Side-chain changes in an antibody Fv against single-stranded DNA-binding protein

The target, single-stranded DNA-binding protein: MENVVNKVVLSGCAGSDAEVKAVSGNQKLARVNMAVNESYRNGAGEEVKKTQWVSLTFWGAKADIAELKIKKGTRFTIEGRLQNNNYEAKDGTKRYTTEIVVDQVTFKEVEAEA

The starting Fv, numbered sequentially along each chain: VH: QVQLQESGPGLVKPSETLSLTCTVSGFFHGPLDIHWVRQAPGKGLEWLGVIIFENMKFYNTPFTSRLTISVDTSKNQFSLKLSSVTAADTAVYYCARDYFFVLDHWGQGTLVTVSS VL: EIVLTQSPDFQSVTPKEKVTITCRASQSIKKKLHWYQQKPDQSPKLLIKHASTLESGIPSRFSGSGSGTDFTLTINSLEAEDAATYYCQQSEIIPTTFGQGTKLEIK

Modelled complex:
């Protein structure tokens, strides 16, 4: 029953403002694409840069936080769970689209400089 | 591109259950939320409901007692069942993909006629 | 439920004219208003999202504006192929709703 671990921690930058929708009751759903930028040196000493785009889903109170705080360019860290949505491509191959359902979000302190 | 295709019987008898399938294929990123929308002949678009995640379903108020939307995630097949149909349920039925709350891809639609 | 009211219901138009279609929401929907085009016997096609963002592949003669409760779709220099029915749709709150539609015909 509780022998499965599904936990992801990622830091990145919002590609746009959080998109928010009110659902029945007083609950909200929010969605954000986050850019995860990595830079490292390979075995030949060359700098390699990678950007991965990850879709995030925020529910309830977390959606309220996303609505208030996540704007294009906002840097933040999430902890959440992976959720795969499987589909079959036109050629019959199985494929995956992945999203993260956010459990916790934290924000980098904004520097106050002029 | 994501592609959607509705399928099901074109003719349903009054009082029976209308049953449709939406098959999702192609390449896409992000969440896979599916809306059902219908259009009676010569009329406008009427939203029926949406499935968000496997277990989150929301239905338009007039349909809450008759409508069931579901998904088989192993096949990415979305289903719609509308019980106790009448001639007023004759329409073209569409499924549409929601991407960040915008219906950016629609199926071709399937006409369902309710007639004895 | 948010009611969307389009105006006009129908308009007969001449090619190359500017066409304006309005959509009014019964309460604020911010910029969460989207426009669709539906040609006869076809499914709807997304034109404009979030009030003013043109969808990829849509001709630049289409534009959208507005926020809150009052929104406008503009076709600047109508083409014959733009004869269709146009619908607005709000995504602010479930149940999502559509306007009743605006049919454009070529004179």

Every structure and binding outcome described here was predicted by computation, and none was measured.

The first candidate carried VH F101W, which, if tested, was expected to come out far behind the starting design. In CDR-H3, Phe101 had nestled among target Glu19, Val20, Lys21, Leu29 and Arg31. With tryptophan there, the complex could not be modelled reliably, perhaps because so enclosed a site had no room for a second ring. The starting design remained the running best.

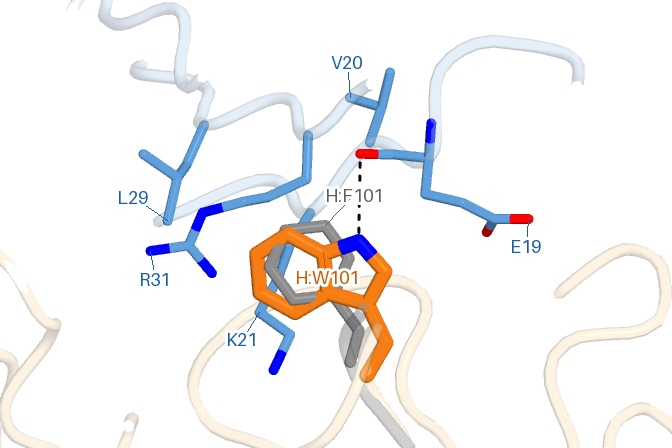
VH F101W is shown among target Glu19, Val20, Lys21, Leu29 and Arg31, with the old side chain gray, the new one orange and the target residues blue. Each close-up shows one of several predicted models, with close polar atoms joined by dashes; the text goes by what most predictions agree on, which may be fewer bonds.

The VL I93Q variant was predicted to engage the target more strongly than the running best did. Isoleucine and glutamine both rested against target Ala22 from this CDR-L3 position. Elsewhere, VH Gln3 gained a hydrogen bond to target Lys90, while VL Lys30 lost its salt bridge with target Glu67. That trade did not clearly explain the improvement. The mutation was carried forward in the new running best.

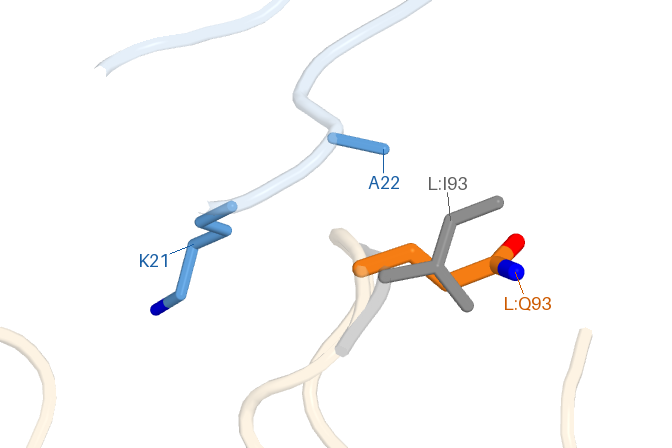
VL I93Q is shown beside target Lys21 and Ala22.

With VH F53G, predicted binding stayed about where it was. Phe53 in CDR-H2 had covered target Leu29, Thr57 and Val101, whereas glycine made no lasting contact. Two gains may have offset the missing ring: VH Ile52 reached target Trp59, and VL Lys30 paired with target Glu67 again. The running best kept its phenylalanine.

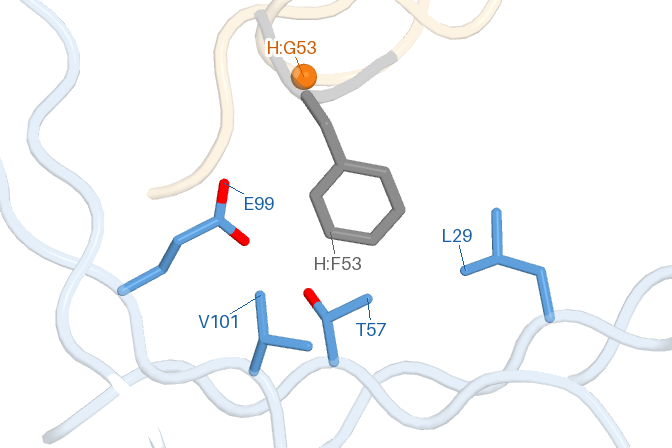
VH F53G is shown with target Leu29, Thr57, Glu99 and Val101.

Modelled engagement of the target by the VH G30Q variant waned sharply. Gly30 in CDR-H1 had made a backbone hydrogen bond to target Thr97, and the variant had no dependable placement on the target. Glycine permits close approaches and backbone angles that other residues find difficult, and the loop may have needed either. Glycine stayed.

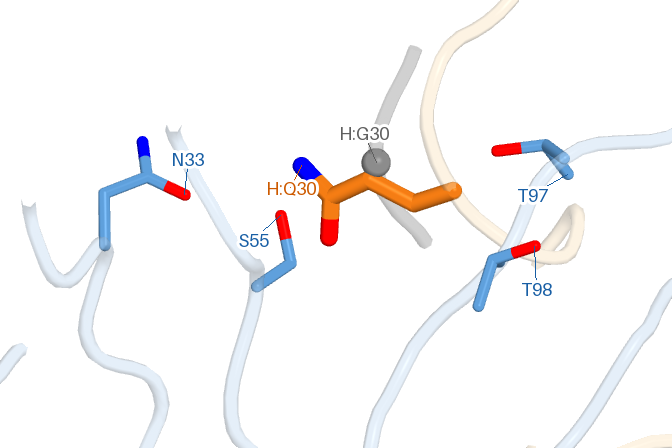
VH G30Q is laid onto the earlier design's pose, near target Asn33, Ser55, Thr97 and Thr98.

The next candidate, VL K32L, was expected to fall far behind the running best if tested. Lys32 in CDR-L1 had donated a hydrogen bond to the backbone of target Val20. A leucine side chain cannot do that, which may be why no convincing complex emerged. The mutation was dropped.

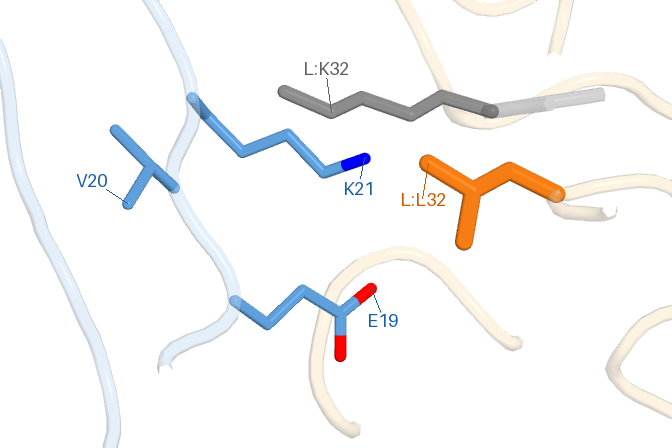
VL K32L is shown next to target Glu19, Val20 and Lys21.

In the prediction, the VH F100M variant engaged the target about as strongly as the running best did. Phe100 in CDR-H3 had lain against target Glu19, Arg31, Val32 and Asn33, and methionine kept all but Asn33. New packing appeared elsewhere, including VH Phe101 against target Ala30, while the bond from VH Gln3 to target Lys90 disappeared. A flexible nonpolar chain seemed an adequate substitute for the ring, but it brought no advantage and was not adopted.

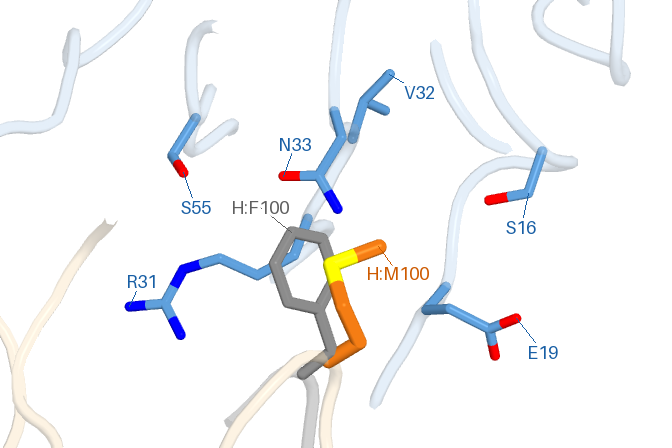
VH F100M is shown among target Ser16, Glu19, Arg31, Val32, Asn33 and Ser55.

What happened to predicted binding with VH F58M was that it went down steeply. Phe58 in CDR-H2 had leaned on target Val23, and the methionine variant could not be positioned with any certainty. The exchange tolerated at VH position 100 was therefore costly here, possibly because this contact depended on a flat, rigid ring. Phe58 was retained.

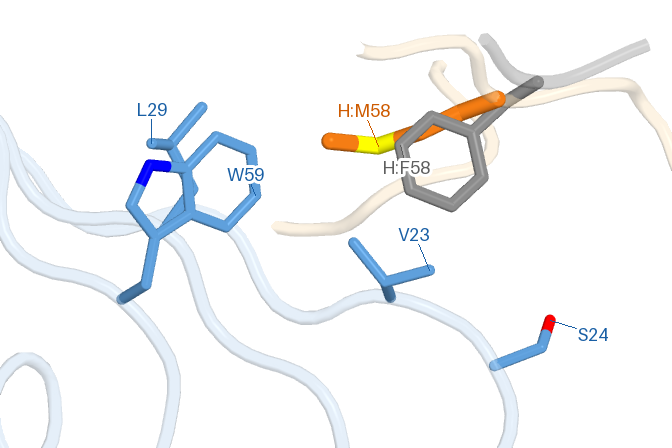
VH F58M is shown with target Val23, Ser24, Leu29 and Trp59.

If tested, VL S91D was expected to come out roughly level with the running best. Ser91 in CDR-L3 had only grazed target Val20 and Lys21. Aspartate settled against that lysine but formed no salt bridge with it, a reminder that neighboring opposite charges need not pair. VH Pro31 gained contact with target Glu99, and VH Glu54 a salt bridge with target Arg81, without evident net benefit. The running best was unchanged.

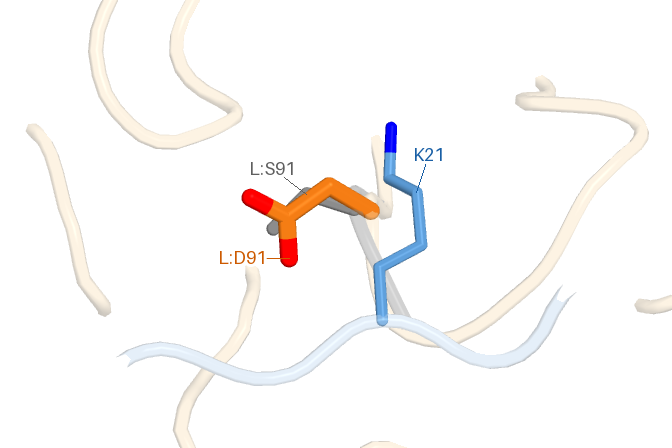
VL S91D is shown beside target Lys21.

The VH F58L variant was computed to engage the target far less strongly than the running best did. Where phenylalanine had met target Val23, leucine left no trustworthy bound arrangement. Since both leucine and methionine are nonpolar, their shared result suggested that hydrophobicity alone was insufficient and that the ring's size or shape mattered. Leucine was set aside.

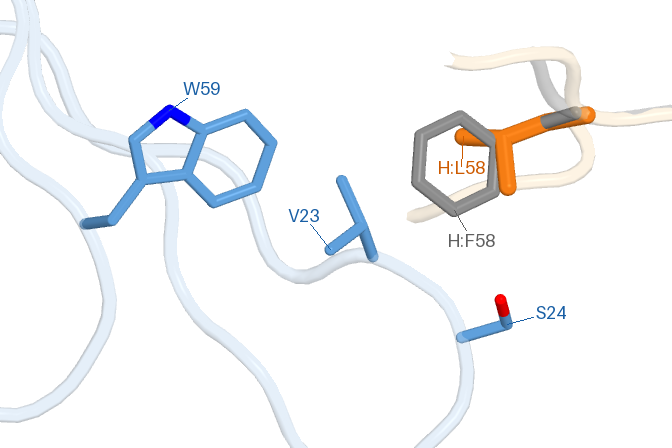
VH F58L is shown near target Val23, Ser24 and Trp59.

With VH M56W, predicted binding went down. Met56 in CDR-H2 had fitted against target Trp59, which the new tryptophan only brushed. Gains elsewhere, including a backbone hydrogen bond from VH Leu32 to target Glu99, did not make up the difference. Pliable methionine probably followed the target's ring better than a stiff indole could, and it was kept.

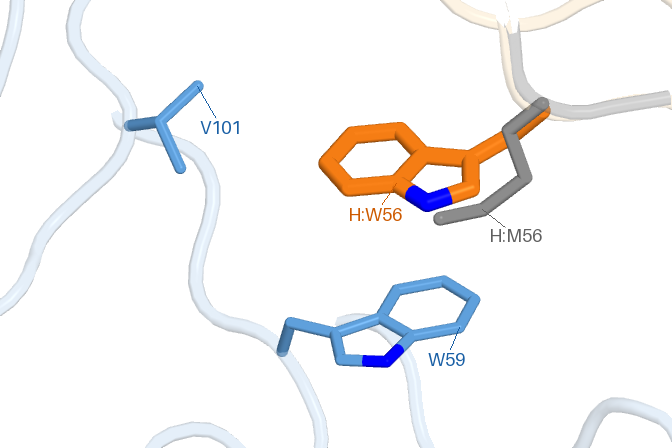
VH M56W is shown with target Trp59 and Val101.

Predicted engagement by the VL E92H variant persisted essentially unchanged. Both residues at this CDR-L3 position formed a backbone-to-backbone hydrogen bond with target Ala22, which plausibly made the side chain unimportant. Among the shifts elsewhere, VH Ile52 traded target Leu29 for Trp59, and VL Lys30 regained its salt bridge with target Glu67. The mutation was not carried forward.

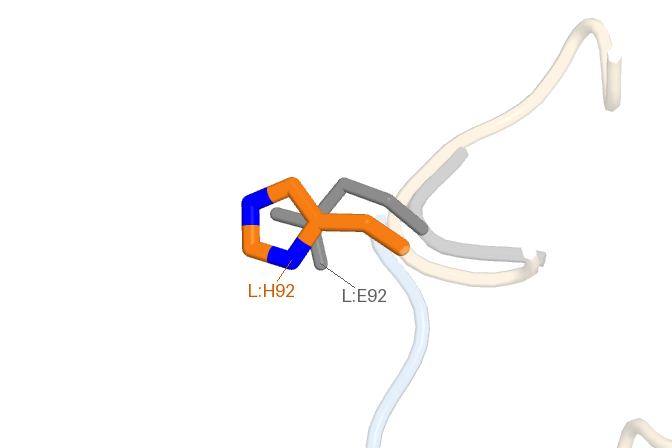
VL E92H is shown with no target residue close enough to be drawn.

A test of VH P31D was expected to put it far behind the running best. Pro31 in CDR-H1 had sat against target Arg31 and Ser55, and the aspartate variant yielded no credible pose. Although a nearby arginine might seem to invite an acid, target Glu99 was also close. Charge repulsion, or the loss of proline's restraint on the loop, could have been responsible. Proline remained.

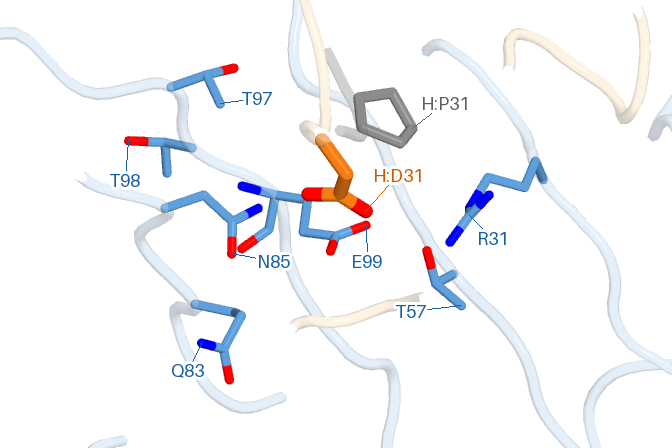
VH P31D is laid onto the earlier design's pose, among target residues including Arg31, Thr57, Thr97 and Glu99.

As modelled, the VH I52W variant engaged the target much less strongly than the running best did. Ile52 in CDR-H2 had made a hydrophobic contact with target Leu29. With tryptophan, the binding geometry was left uncertain, suggesting that the larger side chain crowded the interface. This candidate was discarded.

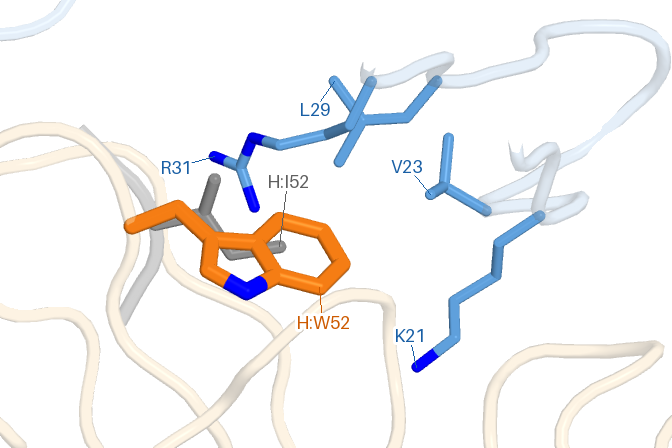
VH I52W is laid onto the earlier design's pose, near target Lys21, Val23, Leu29 and Arg31.

What happened to predicted binding with VL T96D was that it went up greatly. Thr96 in CDR-L3 had made no consistent contact, but aspartate formed a salt bridge with target Lys21. That lysine gave up its bridge to VH Asp98 and gained a hydrogen bond to the backbone of VL Ser91. VH Glu54 also paired with target Arg81 and VH Phe53 reached target Trp59, while the hydrogen bonds of VH Gln3 and Gly30 were lost. Because the Glu54 bridge had also appeared with VL S91D, to no net effect, the new arrangement around target Lys21 seemed the likelier cause. This candidate became the running best.

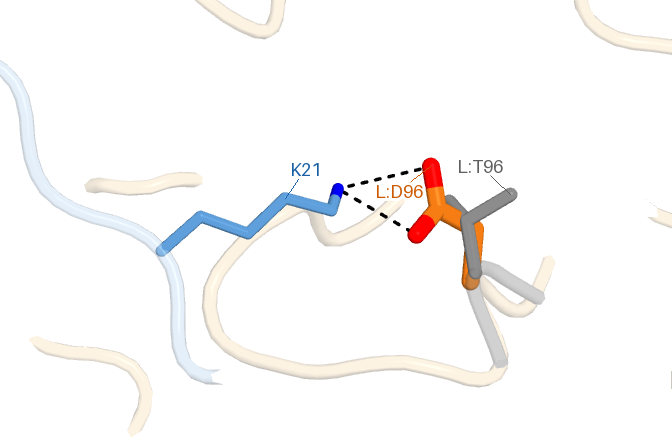
VL T96D is shown beside target Lys21.

Computed engagement by the VH F101P variant waned relative to that new running best. Proline kept the contact with target Glu19 but lost those with Val20, Lys21, Leu29 and Arg31. Neighboring VH Phe100 also let go of target Val32 and Asn33 while picking up Val20. Taken with the tryptophan result, this implied a site well matched to phenylalanine in size, although proline may also have bent the loop. The mutation was not kept.

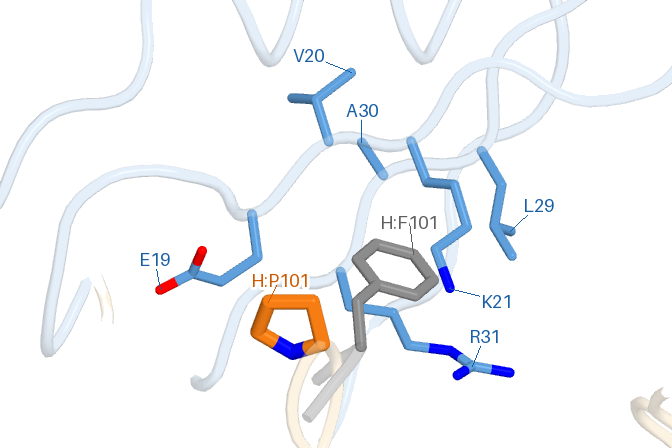
VH F101P is shown among target Glu19, Val20, Lys21, Leu29, Ala30 and Arg31.

The best design overall combined VL I93Q and VL T96D. It was predicted to bind far better than the starting design, with moderate confidence in its modelled interface.

Its sequence: VH: QVQLQESGPGLVKPSETLSLTCTVSGFFHGPLDIHWVRQAPGKGLEWLGVIIFENMKFYNTPFTSRLTISVDTSKNQFSLKLSSVTAADTAVYYCARDYFFVLDHWGQGTLVTVSS VL: EIVLTQSPDFQSVTPKEKVTITCRASQSIKKKLHWYQQKPDQSPKLLIKHASTLESGIPSRFSGSGSGTDFTLTINSLEAEDAATYYCQQSEQIPDTFGQGTKLEIK

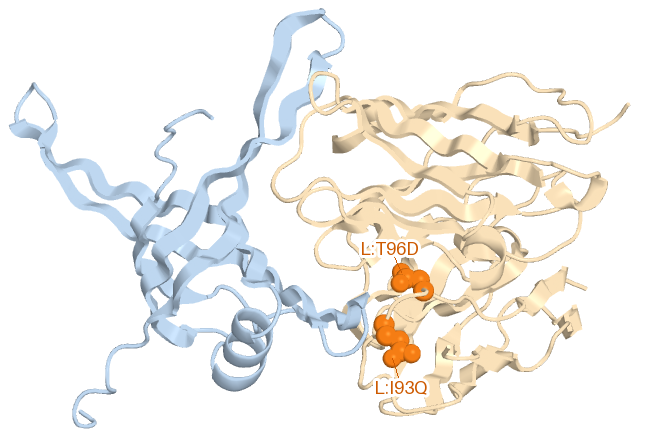
The whole final complex is shown with the target pale blue, the binder pale orange and the side chains from VL I93Q and T96D as orange spheres.

The predictions favored a binder that held the target strand from Glu19 to Val23 through both polar contacts and close packing. On the polar side, they favored aspartate at VL 96 to pair with target Lys21, lysine at VL 32 to bond to the backbone of target Val20, and glutamine over isoleucine at VL 93. The backbones of VL 92 and 94 bonded to target Ala22. For packing, they favored phenylalanine at VH 101 and VH 58, with isoleucine at VH 52 against target Leu29 and flexible methionine at VH 56 against target Trp59. Glycine at VH 30 and proline at VH 31 were best left in place, while VH 53, VH 100, VL 91 and VL 92 each tolerated the one substitution tried.

The predictions argued against tryptophan at VH 52, 56 or 101, against losing the ring at VH 58 or 101, against glutamine at VH 30 or aspartate at VH 31, and against replacing the hydrogen-bond donor at VL 32 with a nonpolar side chain.